# Reading minibinder swaps against a bacterial cyclase

Target, a bacterial cyclase: MFYMFVRHAVKDFSKWKPAFDADESARRAAGLKELNLWRNADEPHEVILLFEVSDLAKAKAFAASVEIRNRMTASGVTGRPEIIFLSES

Starting minibinder: SMKPLLDFVKAYIENLKANGREAVAEIMEEFYEELVKVKTKEELLKLVEKYYNKLVEKFGDEYEGESFGEVFDIIIELWDEYENQ

Computed backbone of the complex, before any changes:
Amino acid sequence: MFYMFVRHAVKDFSKWKPAFDADESARRAAGLKELNLWRNADEPHEVILLFEVSDLAKAKAFAASVEIRNRMTASGVTGRPEIIFLSES
Amino acid sequence: SMKPLLDFVKAYIENLKANGREAVAEIMEEFYEELVKVKTKEELLKLVEKYYNKLVEKFGDEYEGESFGEVFDIIIELWDEYENQ
Repeated sequence: MFYMFVRHAVKDFSKWKPAFDADESARRAAGLKELNLWRNADEPHEVILLFEVSDLAKAKAFAASVEIRNRMTASGVTGRPEIIFLSES
Repeated sequence: SMKPLLDFVKAYIENLKANGREAVAEIMEEFYEELVKVKTKEELLKLVEKYYNKLVEKFGDEYEGESFGEVFDIIIELWDEYENQ
């Protein structure tokens, strides 16, 4: 089984979260199922996400696309997101 | 096998089409047709350079150029994985 770990900061969580939620269908089309959403307890502007990955090629293509990069910036993601693809050991 | 690399490129092309990026998708389809003929890393790197430059020249604002660079970096990584099998 594969997973995608994401860590990034957001300017305003209350504006980011609805925009993130609106992308759910696009993520599922790319084989990404949300498992967890956390906020850093000491740095609440930092968001950590875990997704289950059903199609590694589609998930990588989605994550690399200019379209998702544009949507992340528009929703208030700041800096460079950290994205790591994981496999079970 | 080259399947993970080829699947990634096909998925990227499908994503481009789904987002209305037909002009980029057409160029990446040309890339794919050449990619299936590549036999060495040297050939791959020449092909990548050709198509990266073509995309940046036609569509390259700073933002899109970074995205194109990341895509081709993934392609090279998947080639290296294939080559090490």

Every structure and binding outcome here comes from computation rather than measurement.

## F8E and Y63F

Q: Binder F8, in helix 1, rests against target K60 and A61. Binder Y63, in helix 4, lies against target R69 and N70 and hydrogen-bonds to T73. What do F8E and Y63F do together?

A: The modelled interaction gets much weaker, and the candidate cannot be placed reliably. Burying a charge where a ring sat, or removing the tyrosine hydroxyl, could be responsible. The starting design remains the current lead.

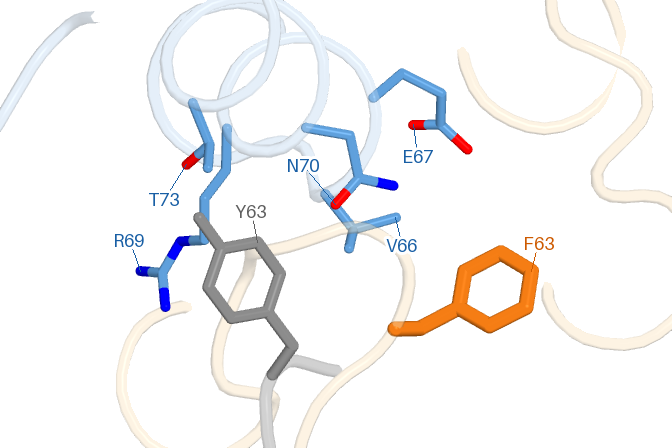
Binder Y63F, laid onto the earlier pose, with the old side chain gray, the new one orange, and target V66, E67, R69, N70 and T73 blue. Here and below, any dashes link polar atoms that lie close in one sampled model; only those that persist from model to model count as bonds in the text.

## Y12R and E70R

Q: Binder Y12 only grazes target A61, while binder E70, in helix 4, forms a salt bridge with target R69. How does a candidate with Y12R and E70R fare?

A: It suffers a large predicted loss and has no dependable pose. The new R70 may repel target R69, though the arginine at binder position 12 could also be at fault.

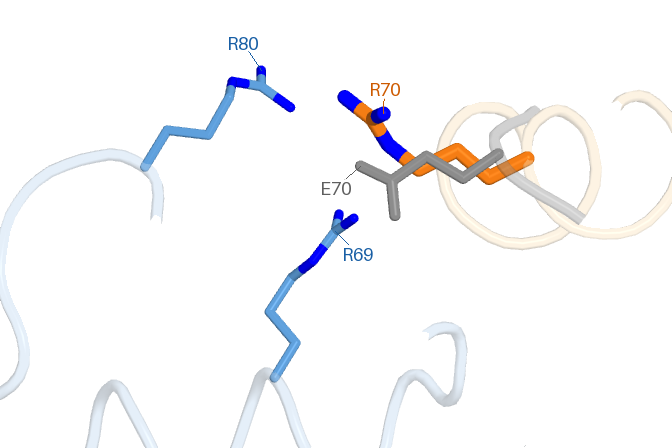
Binder E70R with target R69 and R80.

## N19D and Y63F

Q: Binder N19, in helix 1, leans on target E67, and binder Y63 meets target R69, N70 and T73. What follows from N19D with Y63F?

A: Computed binding goes down, and the binder's placement is uncertain. Aspartate would put a negative charge beside target E67, a plausible cost, but its effect cannot be separated from that of Y63F.

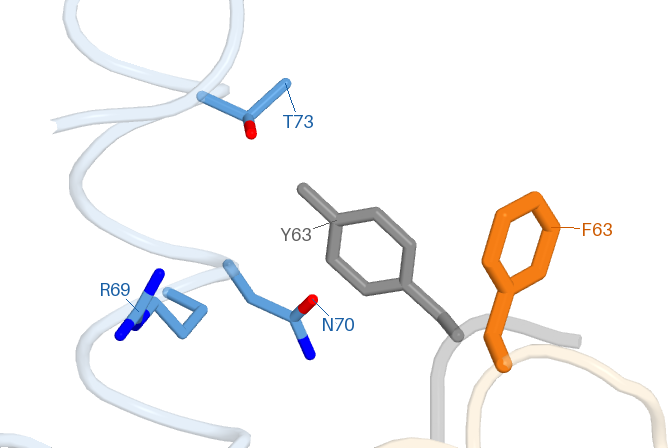
Binder Y63F with target R69, N70 and T73.

## E14W and N19Y

Q: Binder E14, in helix 1, has no lasting contact with the target, and binder N19 touches target E67. What happens when E14W and N19Y add two aromatic rings?

A: The result is a steep predicted loss, with no trustworthy pose. Tyrosine may be a poor fit beside target E67, or tryptophan may disturb the binder's first helix.

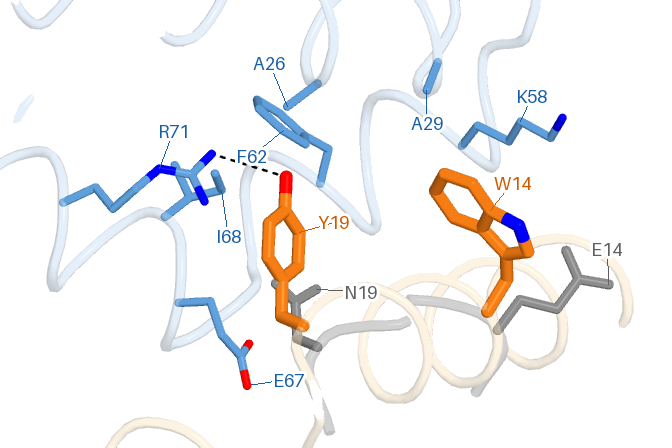
Binder N19Y and E14W, with target residues including K58, F62, E67 and R71.

## N19I

Q: The polar amide of binder N19 sits against target E67. What does N19I do alone?

A: The modelled interaction becomes far weaker, and no convincing pose emerges. This single swap shows that the position matters. A branched, nonpolar side chain probably suits the neighbouring carboxylate less well than a compact amide does.

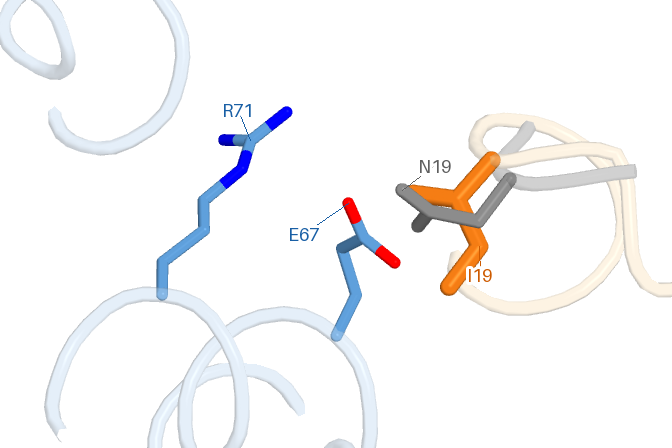
Binder N19I with target E67 and R71.

## F8R

Q: The ring of binder F8 covers target K60 and A61. How does F8R affect the design?

A: Computed binding falls sharply, leaving the pose in doubt. Both charges have now been tried here, and both candidates lose heavily. The likely need is for a nonpolar surface against the target's alanine methyl group and the hydrocarbon stem of its lysine.

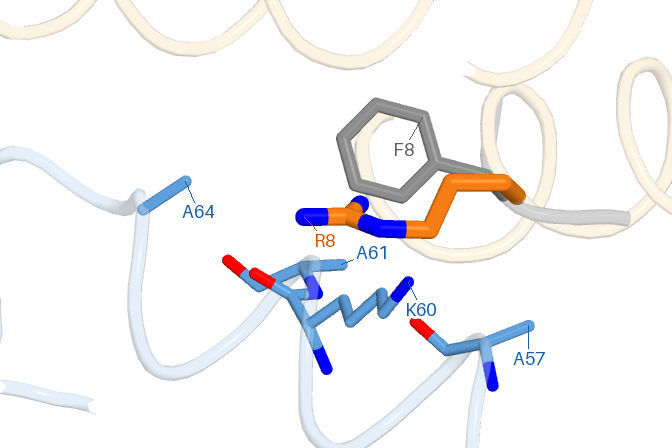
Binder F8R, laid onto the earlier pose, with target A57, K60, A61 and A64.

## D7W and E70Q

Q: Binder D7, in helix 1, just brushes target A57, and binder E70 pairs with target R69. What comes of D7W with E70Q?

A: A large predicted loss follows, without a reliable pose. Glutamine gives up the salt bridge while staying polar, and tryptophan adds bulk at the edge of the interface. The pair does not reveal which swap matters.

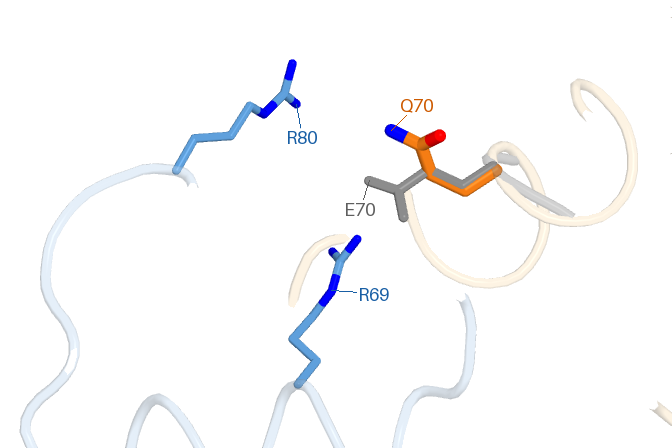
Binder E70Q, laid onto the earlier pose, with target R69 and R80.

## E70M

Q: Binder E70 makes its salt bridge with target R69. What happens when E70M puts a flexible, nonpolar side chain there?

A: The modelled interaction gets much stronger, and this candidate becomes the current lead. Binder M70 settles against target A64. The salt bridge goes, and binder Y63 loses both its contact with target N70 and its hydrogen bond to T73, so none of these is essential.

Nonpolar packing on the small alanine probably outweighs them, and neither arginine nor glutamine would offer as hydrophobic a surface. Later candidates all carry E70M.

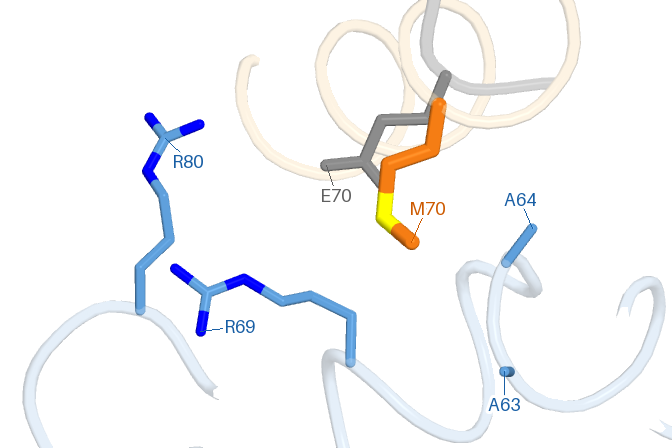
Binder E70M with target A63, A64, R69 and R80.

## S67N

Q: Binder S67, in helix 4, hydrogen-bonds to the backbone of target A64 and V66 and also nestles against V66. What is the effect of S67N?

A: Computed binding drops a long way, and the candidate has no settled pose. Asparagine can also make hydrogen bonds, but it is longer. So close to the target backbone, there may be room only for something as small as serine.

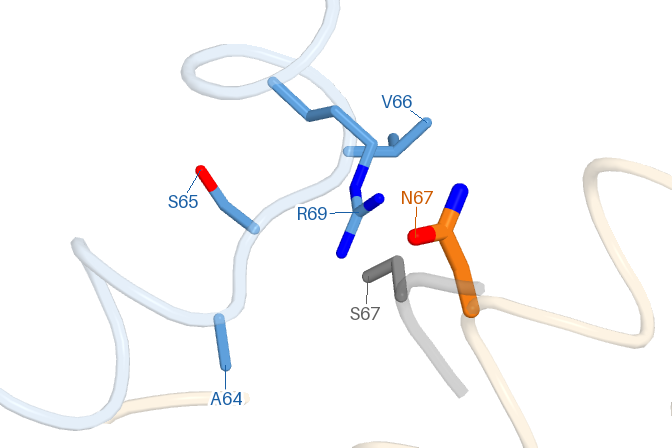
Binder S67N with target A64, S65, V66 and R69.

## N19H

Q: In the current lead, binder N19 still touches target E67. How does N19H compare?

A: It brings a predicted loss. Binder H19 keeps the contact with target E67, so the contacts alone do not explain the decline. The ring may preserve some of the amide's polar character while fitting less neatly.

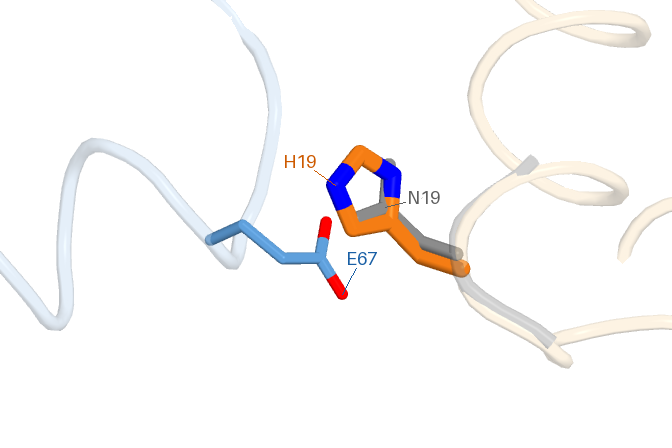
Binder N19H with target E67.

## N19G

Q: What if N19G removes the binder side chain that lies against target E67?

A: The modelled interaction weakens greatly, and the binder's position becomes unclear. Excess bulk therefore cannot be the whole story at this site. Glycine leaves no side chain to meet target E67 and may also loosen the binder's helix.

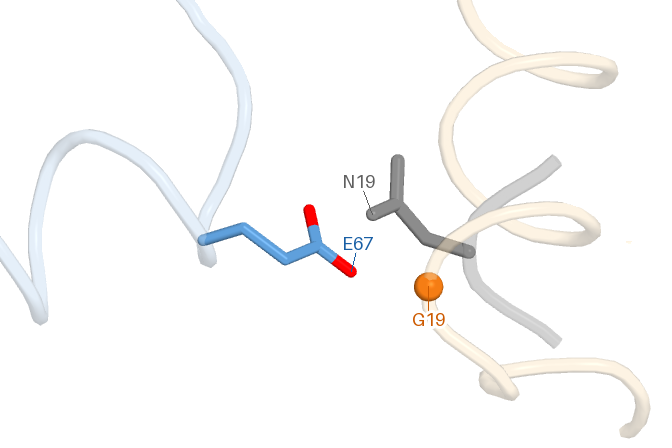
Binder N19G with target E67.

## N19H and F68Y

Q: Binder N19 contacts target E67, whereas binder F68, in helix 4, makes no consistent target contact. What does N19H do alongside F68Y?

A: The predicted loss is large, exceeding that of N19H alone. Binder H19 still meets target E67, and binder Y68 has no regular partner on the target. F68Y seems to add a cost in this combination, for reasons the contacts do not show.

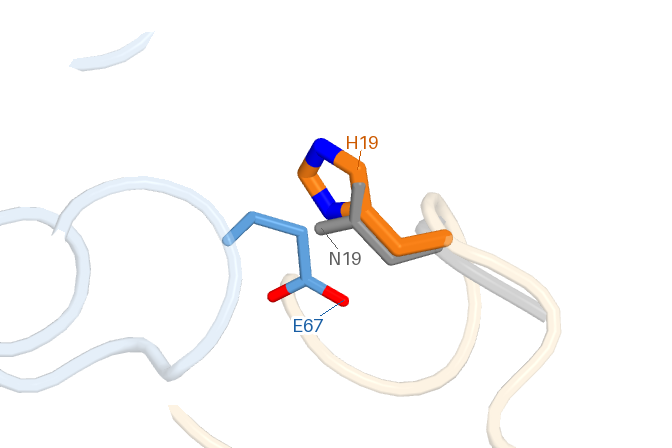
Binder N19H with target E67.

## N19R

Q: Binder N19 lies next to the negatively charged target E67. What does the positive charge of N19R do?

A: Computed binding goes far down, with no credible pose. Opposite charges do not guarantee a good fit. Binder R21 already forms a salt bridge with target E67, so a second long arginine may crowd the spot.

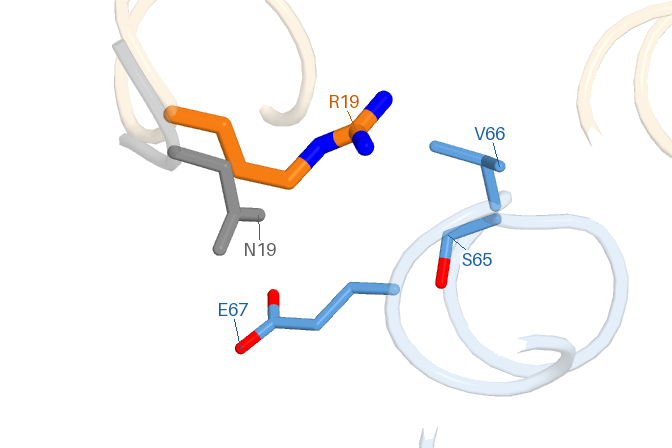
Binder N19R with target S65, V66 and E67.

## V38A

Q: Binder V38 sits in a loop and has no persistent contact with the target. How does V38A turn out?

A: The modelled interaction gets weaker. Binder A38 makes no regular target contact either, so the interface offers no explanation. Trimming the valine might loosen the binder's own packing.

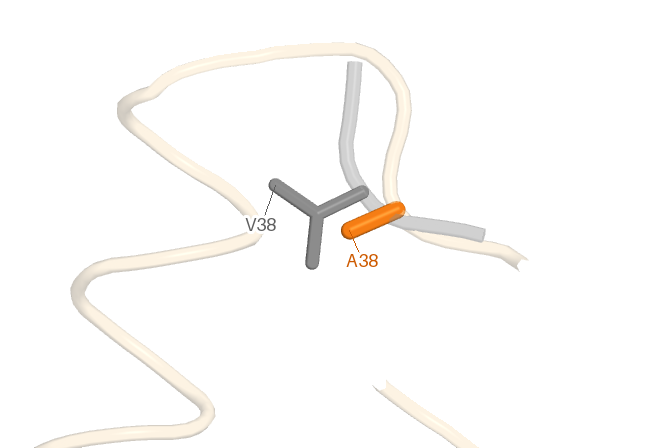
Binder V38A, with no target residue near enough to be drawn.

## E14I

Q: Binder E14 has no stable partner on the target. What results from E14I on its own?

A: There is a heavy predicted loss, and the pose is unreliable. No lost contact accounts for it. Both nonpolar replacements tried here appear in losing candidates, so the glutamate may support the binder's helix or offer a useful charge near target K58.

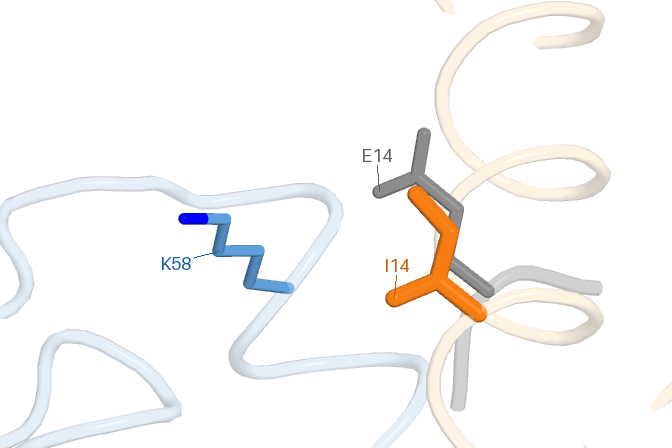
Binder E14I with target K58.

## F68Y and V71A

Q: In helix 4, binder F68 has no sustained target contact and binder V71 only skims target A64. What do F68Y and V71A do together?

A: They give a predicted gain, and the candidate becomes the current lead. Binder Y68 still lacks a regular target contact, and binder A71 only skims target A64. The new contacts arise elsewhere: binder Y12 now rests on target A61 and A64, and binder R21 on target V66.

The smaller alanine may let the helices settle closer to the target or make room for the tyrosine. Neither swap is tested alone, so the credit belongs to the pair.

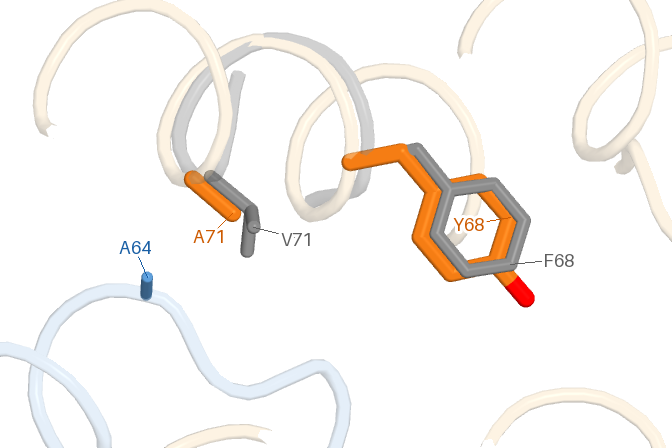
Binder V71A and F68Y with target A64.

## The final design

The best design overall carries E70M, F68Y and V71A. Its computed binding is far stronger than that of the starting design, and its interface is modelled with confidence.

Final sequence: SMKPLLDFVKAYIENLKANGREAVAEIMEEFYEELVKVKTKEELLKLVEKYYNKLVEKFGDEYEGESYGMAFDIIIELWDEYENQ

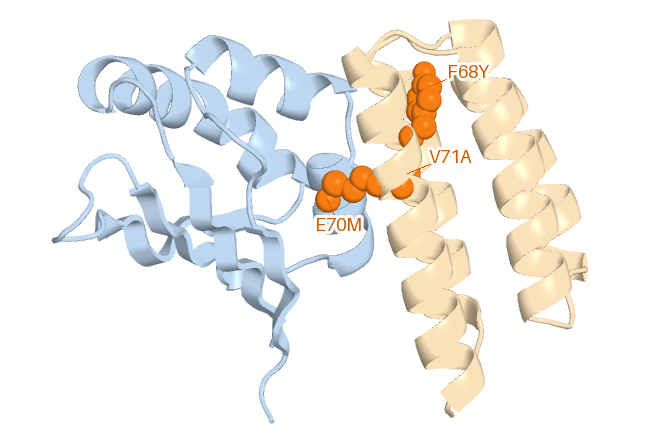
The whole final complex, with the target pale blue, the binder pale orange and the side chains that differ from the start as orange spheres.

## What this target wants from a binder

The predictions favor nonpolar cover for the alanine-rich target helix from A57 to A64. Binder F8 lies on target K60 and A61, binder A11 on target A57 and K58, and binder Y12 on target A61 and A64. From helix 4, binder M70 covers target A63 and A64, and binder I74 meets target K60. Methionine at binder position 70 is the clearest single predicted gain, and Y68 with A71 is favored as a pair.

Beside this patch, the models favor compact polar residues and well-placed charges. Binder S67 fits against target V66, and binder N19 against target E67, where no replacement tried does as well. Binder R21 forms a salt bridge with target E67, and binder E66 forms one with target R69, which binder Y63 also touches. Neither of these two salt bridges is tested by a swap.

The predictions argue against a charge at binder position 8, a larger residue such as asparagine at 67, and exchanging N19 for something larger, nonpolar or as small as glycine. They also favor keeping binder E14 and V38, even though neither has a lasting contact with the target.